# Redesigning a nanobody against a PRD domain-containing protein

The target was a PRD domain-containing protein from Thermoanaerobacteraceae.

Target sequence: MHAALENAGLSNTLKNTRLVSQLVATIENHIGKHIDRDSIDYLRLVTHLRFAIDRLEKNAPVSNELLASIKKKFKRAYNIAIQVSKVIENTLEKQVPEEEIGYIAIHIQRLINTI

Starting nanobody, numbered sequentially rather than by an antibody scheme: QVQLVESGGGSVQAGGSLRLSCAASGVTSDDYIMGWFRQAPGKQREFVAAIDWDRGDTYYADSVKGRFTITRDNAKNTMYLQMDSLKPEDTAVYYCNALLLGTGPSGKSYWGQGTQVTVSS

Modelled complex:
């Protein structure tokens, strides 16, 4: 019983860790830059992605008051966030709401602005 | 526990200027976006301007670009909106907003109570 529960928890943790790694690589490919793994922007992105995956797995609601502004002002970052969300959707077999895509876009825009 | 307090609203003639302030308290990280939104009677609340608090990047609605300037004072945890060349269509209640990014389970948003800006012809 304990071993089965621990193995299930470990398996889910490994799957989500691999997914986050894949999402970071996807972002790097679209922006055309490596993300410094020691940077605050990397830590914030990865932390956000882990929480976003958790929300999606729990079907937890999400709101985003800046969504319309993000779509208008961060068009490139939002389009990249759509591509990132497709990887999430394919892996988790769940739709990613636009509100969540908007949060991902903020993090991508920060990475785009970093030179 | 985050609290936002707006000030600086008032009445002014078209072409005039006002400066809004928003003081934040209870914020424990720099990973947030602060912004100004406004709502005229009978209209939807609309975006005005925002600043990425950590990075200082600023963003403006097209309707205010070149007339409004958003700035911050990190030491006072205060955001400002300098509003120049005011028009009657800028008449609205102006709201301060703070959107905490990625550091908690849900990305929380906080609003001030609003400050009235009235621009007369």
């Amino acid at each position: 019983m304990h071993a089965a529960l621990e193995n299930a928890g470990l398996s889910n943790t490994l799957k989500n860790t691999r997914l986050v790694s894949q999402l970071v690589a996807t972002i790097e490919n679209h922006i055309g830059k490596h993300i410094d793994r020691d940077s605050i922007d990397y830590l914030r992105l990865v932390t956000h992605l882990r929480f976003a995956i958790d929300r999606l797995e729990k079907n937890a609601p999400v709101s985003n008051e800046l969504l319309a502004s993000i779509k208008k002002k961060f068009k490139r970052a939002y389009n990249i966030a759509i591509q990132v969300s497709k990887v999430i959707e394919n892996t988790l077999e769940k739709q990613v709401p636009e509100e969540e895509i908007g949060y991902i876009a903020i993090h991508i825009q920060r990475l785009i602005n970093t030179i | 526990q985050v609290q936002l307090v707006e000030s600086g609203g008032g009445s002014v003639q078209a072409g005039g200027s006002l400066r809004l302030s928003c003081a934040a308290s209870g914020v424990t990280s720099d990973d947030y976006i602060m912004g100004w939104f406004r709502q005229a009677p009978g209209k939807q609340r609309e975006f005005v301007a925002a600043i990425d608090w950590d990075r200082g990047d600023t963003y403006y609605a097209d309707s205010v670009k070149g007339r409004f300037t958003i700035t911050r004072d990190n030491a006072k945890n205060t955001m400002y909106l300098q509003m120049d060349s005011l028009k009657p269509e800028d008449t609205a209640v102006y709201y301060c907003n703070a959107l905490l990014l990625g550091t908690g389970p849900s990305g929380k948003s906080y609003w001030g109570q609003g400050t009235q800006v009235t621009v007369s012809s």

All structures and binding effects described here were predicted by computation, not measured.

## The CDR3 and CDR1 loops

The first mutant was Gly107→Leu in the binder's CDR3, where glycine made only a backbone hydrogen bond to target Tyr103. It was predicted to engage the target more strongly than the starting design did. Leucine lay against target His48, Arg55 and Tyr103, probably covering surface that glycine, with no side chain, had left exposed. The change was kept.

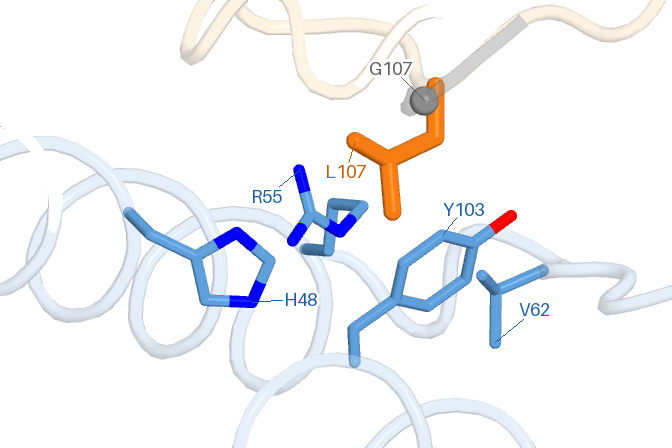
Gly107→Leu, with the old residue in gray, the new side chain in orange, and target His48, Arg55, Val62 and Tyr103 in blue. These views use one predicted model apiece and draw its polar contacts as dashes; the text counts only contacts that most of the models share.

Asp30→Glu lengthened a CDR1 side chain that only grazed target Arg44. The computed consequence was better binding than in the best design so far, and the change was kept. Glutamate made equally marginal contact, so the contacts did not explain the gain.

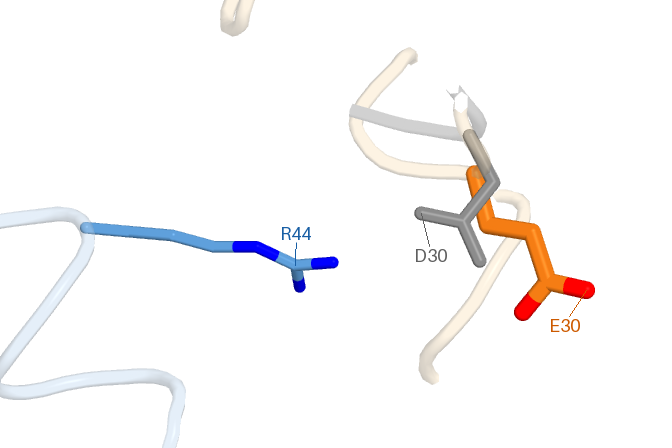
Asp30→Glu beside target Arg44.

Leu101→Ile altered a CDR3 residue that rested on target Ile106. Following this change, the binder was expected to hold less tightly. Isoleucine reached target Tyr103 and Arg110 as well as Ile106, so touching more residues was no guarantee of improvement. Branching closer to the backbone may have suited the loop poorly, and leucine stayed.

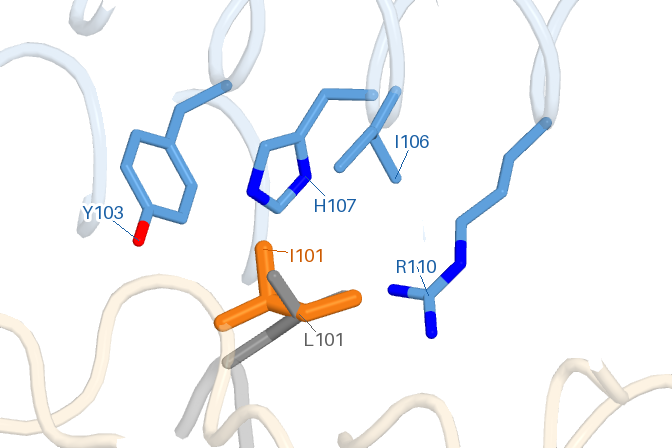
Leu101→Ile with target Tyr103, Ile106, His107 and Arg110.

## Around the target's arginines and Asn113

Asp54→Glu extended a CDR2 residue that formed a salt bridge with target Arg44. The prediction was that this greatly weakened binding. The bridge survived, but hydrogen bonds from binder Tyr59 to target Asn113, and from binder Ser109 and Trp111 to target Glu65, disappeared. Accommodating the extra methylene may have shifted the whole binder, and aspartate was retained.

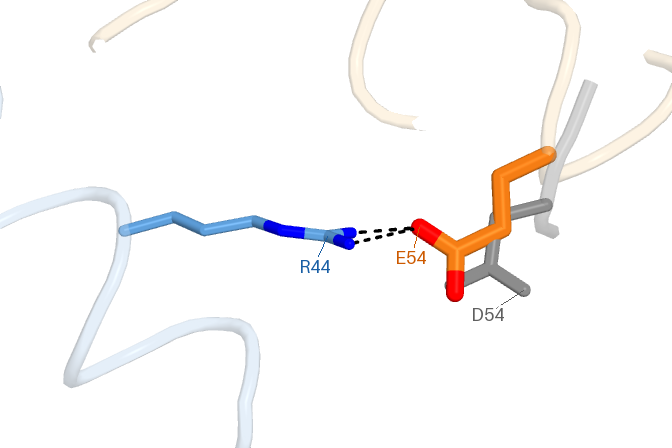
Asp54→Glu beside target Arg44.

Asp52→Ile replaced the CDR2 acid paired with target Arg110. In the model, this mutant engaged the target far less strongly than the best design so far and was discarded. No reliable bound arrangement emerged, plausibly because a hydrocarbon side chain could not balance the arginine's charge.

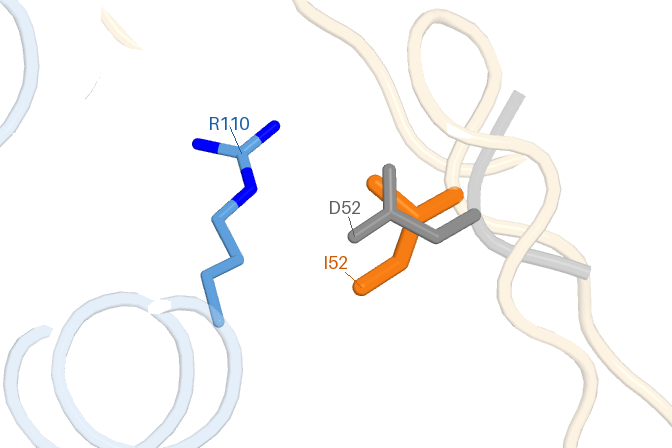
Asp52→Ile beside target Arg110.

Leu107→Arg put a charge where leucine touched target His48, Arg55 and Tyr103. Predicted binding worsened as a result, and leucine stayed. Arginine still lay against target His48 and Tyr103 and added a hydrogen bond to the histidine, but repulsion from nearby target Arg55 probably outweighed that bond.

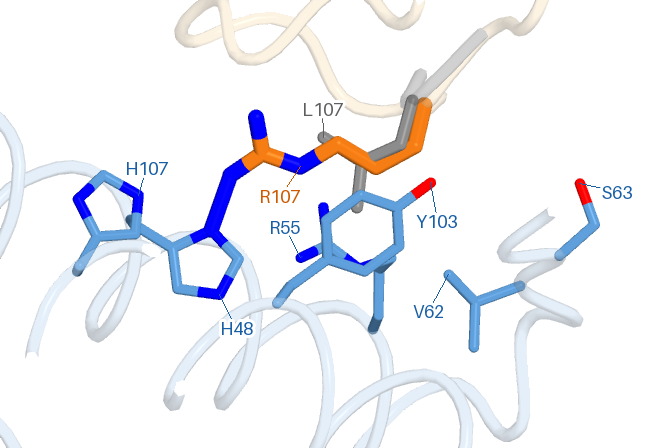
Leu107→Arg with target residues including His48, Arg55 and Tyr103.

Asp57→Glu lengthened a CDR2 residue that touched and hydrogen-bonded to target Asn113. After the change, the modelled binder held less tightly, so aspartate remained. Glutamate preserved both local interactions, but the hydrogen bonds of binder Tyr59, Ser109 and Trp111 were lost. As at binder position 54, the longer acid may have disturbed the fit elsewhere.

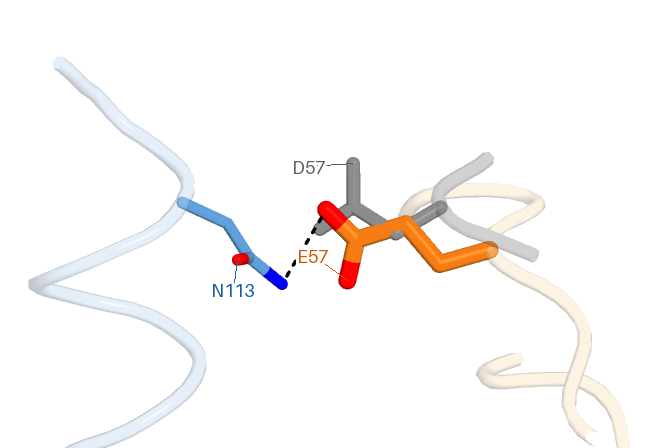
Asp57→Glu beside target Asn113.

## The patch at target Leu66 and Tyr103

Leu99→Arg + Gly104→Val altered CDR3, where leucine sat against target Leu66 and Tyr103 and glycine skimmed target Phe51 and Arg55. The calculations suggested that the pair sharply weakened binding, and it was dropped. Arg99 formed a salt bridge with target Glu65 and hydrogen bonds to target Ser63 and Tyr103 but left Leu66, while valine remained peripheral. Lost hydrophobic packing was a plausible cause, although neither change was tested alone.

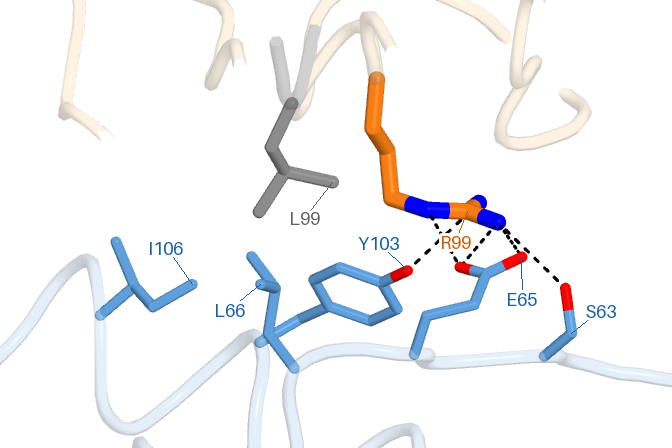
Leu99→Arg with target Ser63, Glu65, Leu66, Tyr103 and Ile106.

Leu99→Phe substituted an aromatic ring for the same leucine on target Leu66 and Tyr103. This mutant was predicted to engage far less strongly than the best design so far and was set aside. The ring met target Glu65 and Leu66 but lost Tyr103, and hydrogen bonds broke elsewhere. The site apparently depended on shape as well as hydrophobicity.

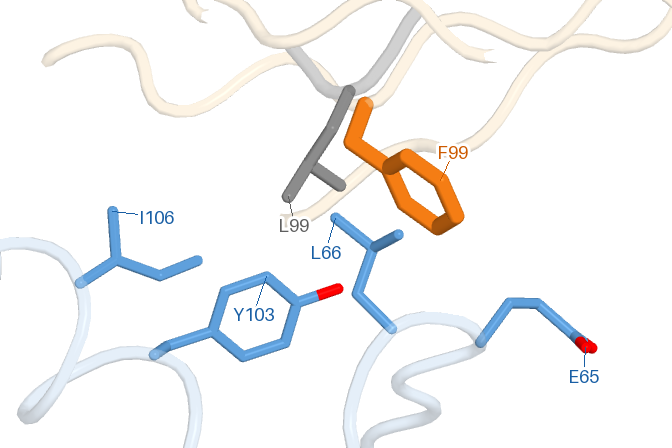
Leu99→Phe with target Glu65, Leu66, Tyr103 and Ile106.

## CDR2 and the target's C-terminal helix

Arg55→Glu + Asp57→Ser changed the charges of CDR2. Binder Arg55 had paired with target Asp41, leaned on target Arg110, and hydrogen-bonded to that residue's backbone and to target Thr114, while binder Asp57 bonded to target Asn113. The computed effect was much worse binding, and neither change was kept. Glu55 retained none of arginine's contacts, bonding only to target Asn113, and Ser57 found no lasting partner. The loss of this polar network was probably responsible.

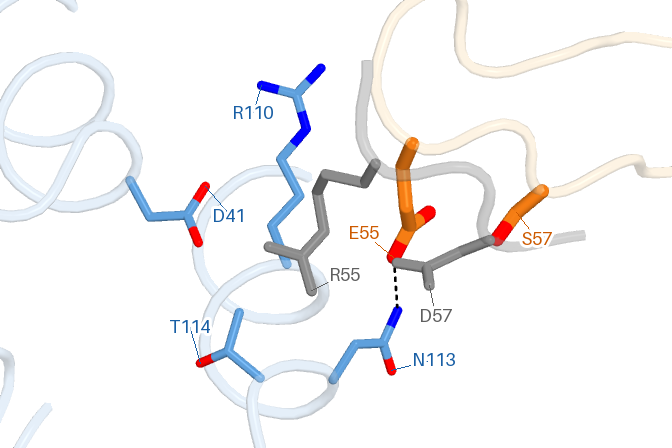
Arg55→Glu + Asp57→Ser with target Asp41, Arg110, Asn113 and Thr114.

Tyr59→Arg replaced a ring that lay on target Phe74 and hydrogen-bonded to target Asn113. Following the change, looser binding was predicted, and tyrosine stayed. Arginine touched target Lys73 and Phe74 but lacked the hydrogen bond, suggesting that tyrosine's combination of ring and hydroxyl suited this mixed surface better.

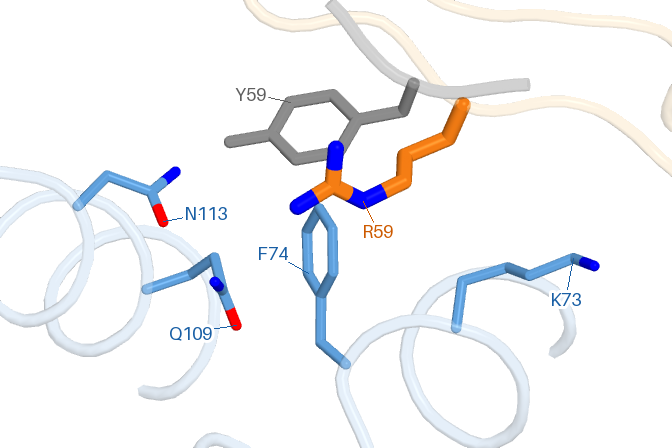
Tyr59→Arg with target Lys73, Phe74, Gln109 and Asn113.

## The target helix from Asp41 to Arg55

Pro105→Glu + Ser106→Arg introduced opposite charges into CDR3. Proline had touched target Phe51 and made a backbone hydrogen bond to target Arg55, whereas serine had no consistent partner. The prediction was that the pair strengthened binding, and both changes were carried forward. Glu105 still touched target Phe51 but lacked the hydrogen bond, and Arg106 made no stable target contact. The contacts offered no clear reason for the gain, and neither change could be credited separately.

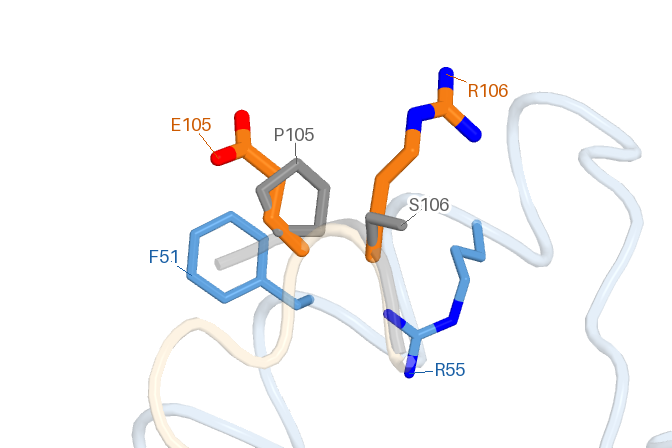
Pro105→Glu + Ser106→Arg with target Phe51 and Arg55.

Asp31→Leu replaced a CDR1 acid that lay against target Arg44 and formed salt bridges with both it and target Arg110. The mutant was computed to engage far less strongly than the best design so far and was rejected. It could not be placed reliably on the target, probably because leucine left both arginines without their shared counter-charge.

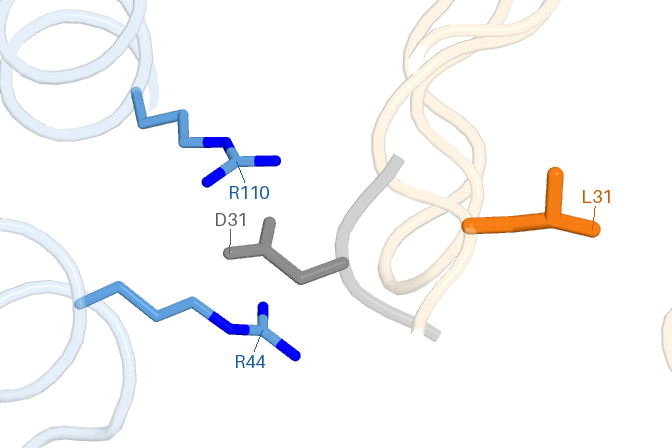
Asp31→Leu, laid onto the earlier design's pose, with target Arg44 and Arg110.

In Arg55→Gln + Gly104→Phe, the binder's arginine had linked target Asp41, Arg110 and Thr114, and its glycine by now made a backbone hydrogen bond to the target's own Arg55. Modelled binding worsened greatly, and the pair was dropped. Glutamine still touched target Arg110 but offered Asp41 only a hydrogen bond, while phenylalanine met target Phe51 and lost the backbone bond. Either loss could have contributed.

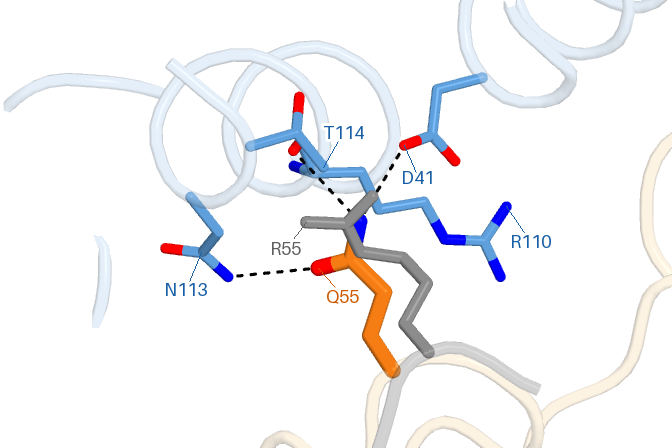
Binder Arg55→Gln with target Asp41, Arg110, Asn113 and Thr114.

Asp31→Ser + Leu107→Asn replaced the acid bridging target Arg44 and Arg110 and the leucine covering target His48 and Tyr103. With these changes, the binder was expected to hold far less tightly, and neither was adopted. No dependable complex emerged. Removing the charge at binder position 31 may have sufficed, given the leucine mutant there, but Asn107 could also have contributed.

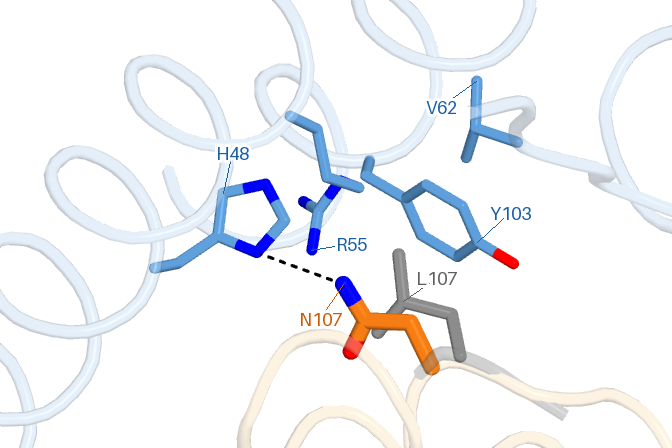
Leu107→Asn with target His48, Arg55, Val62 and Tyr103.

Glu30→Asp restored the starting residue where glutamate brushed target Arg44. The calculations suggested that this left binding about unchanged, so glutamate stayed. Aspartate now formed a salt bridge with target Arg44, while binder Asp54 stopped packing against it, perhaps an even trade. Glutamate's earlier advantage was not evident in this background.

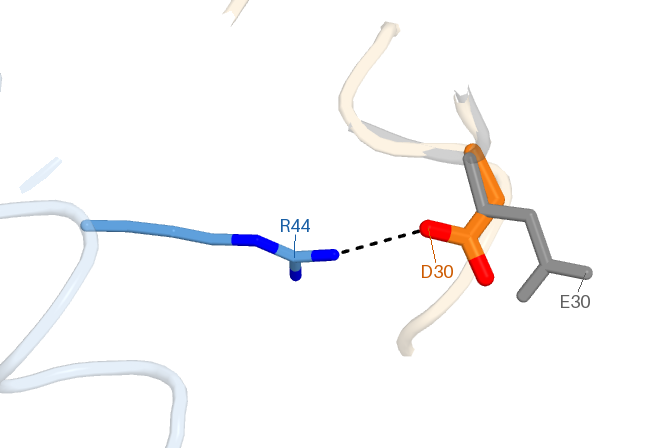
Glu30→Asp beside target Arg44.

## The surface around target Tyr103 and Ile106

Asp57→Ser + Leu99→Asp altered the partner of target Asn113 and the leucine on target Leu66 and Tyr103. This mutant was predicted to engage much less strongly than the best design so far and was discarded. Its position on the target was uncertain. Placing an acid on a hydrophobic patch was probably costly, although the serine's share was unknown.

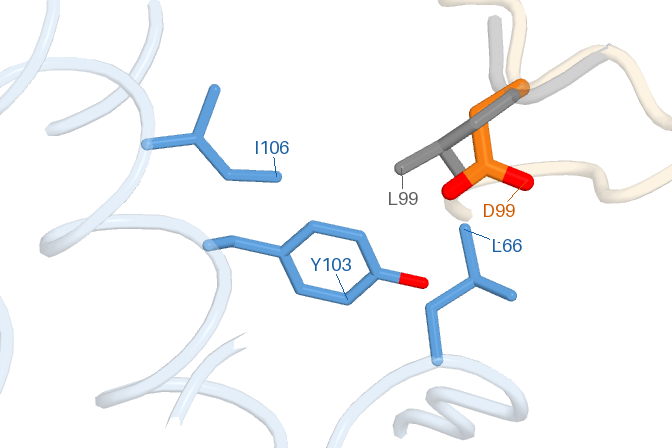
Leu99→Asp, laid onto the earlier design's pose, with target Leu66, Tyr103 and Ile106.

Ile33→Lys + Leu107→His replaced a CDR1 isoleucine touching target Ile106 and the leucine against target His48 and Tyr103. The computed consequence was far worse binding, and neither change was kept. No trustworthy arrangement was found, possibly because both changes put polar groups where nonpolar side chains had fitted.

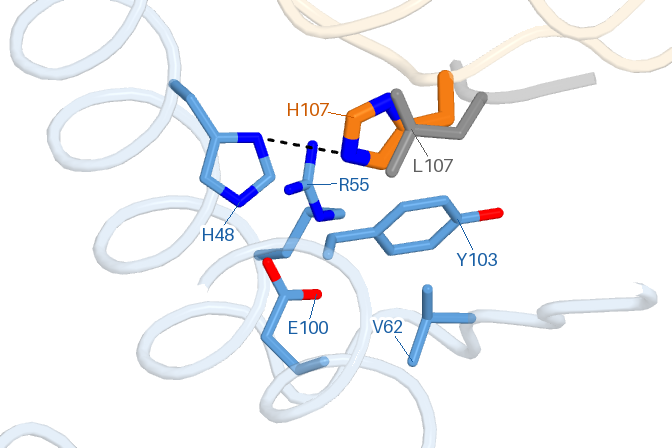
Leu107→His with target His48, Arg55, Val62, Glu100 and Tyr103.

## The whole interface

The best design overall carried Asp30→Glu + Pro105→Glu + Ser106→Arg + Gly107→Leu. It was predicted to bind far better than the starting nanobody, and its interface was modelled with confidence.

Final sequence: QVQLVESGGGSVQAGGSLRLSCAASGVTSEDYIMGWFRQAPGKQREFVAAIDWDRGDTYYADSVKGRFTITRDNAKNTMYLQMDSLKPEDTAVYYCNALLLGTGERLKSYWGQGTQVTVSS

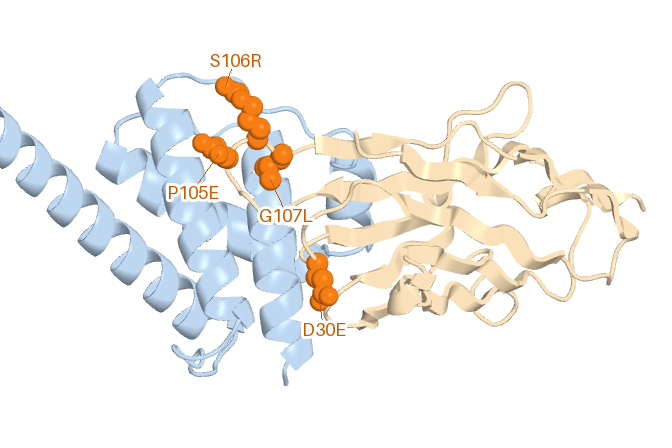
The final complex, with the target in pale blue, the binder in pale orange and the side chains that differ from the start as orange spheres.

The predictions favored short acids at binder positions 31, 52 and 54, facing target Arg44 and Arg110, and at 57, facing target Asn113. Beside these, they favored binder Arg55 opposite target Asp41 and binder Tyr59 between target Phe74 and Asn113.

On the surface formed by target His48, Leu66, Tyr103 and Ile106, they favored leucine at binder positions 99, 101 and 107, along with Ile33, which was only changed as part of a pair. Binder Glu105 and Arg106 were favored together, and position 30 accepted either acid in the final background.

The predictions argued against removing the charge at binder positions 31 or 52, lengthening the acids at 54 or 57, placing an aromatic ring or probably a charge at 99, and putting arginine at 107 beside target Arg55.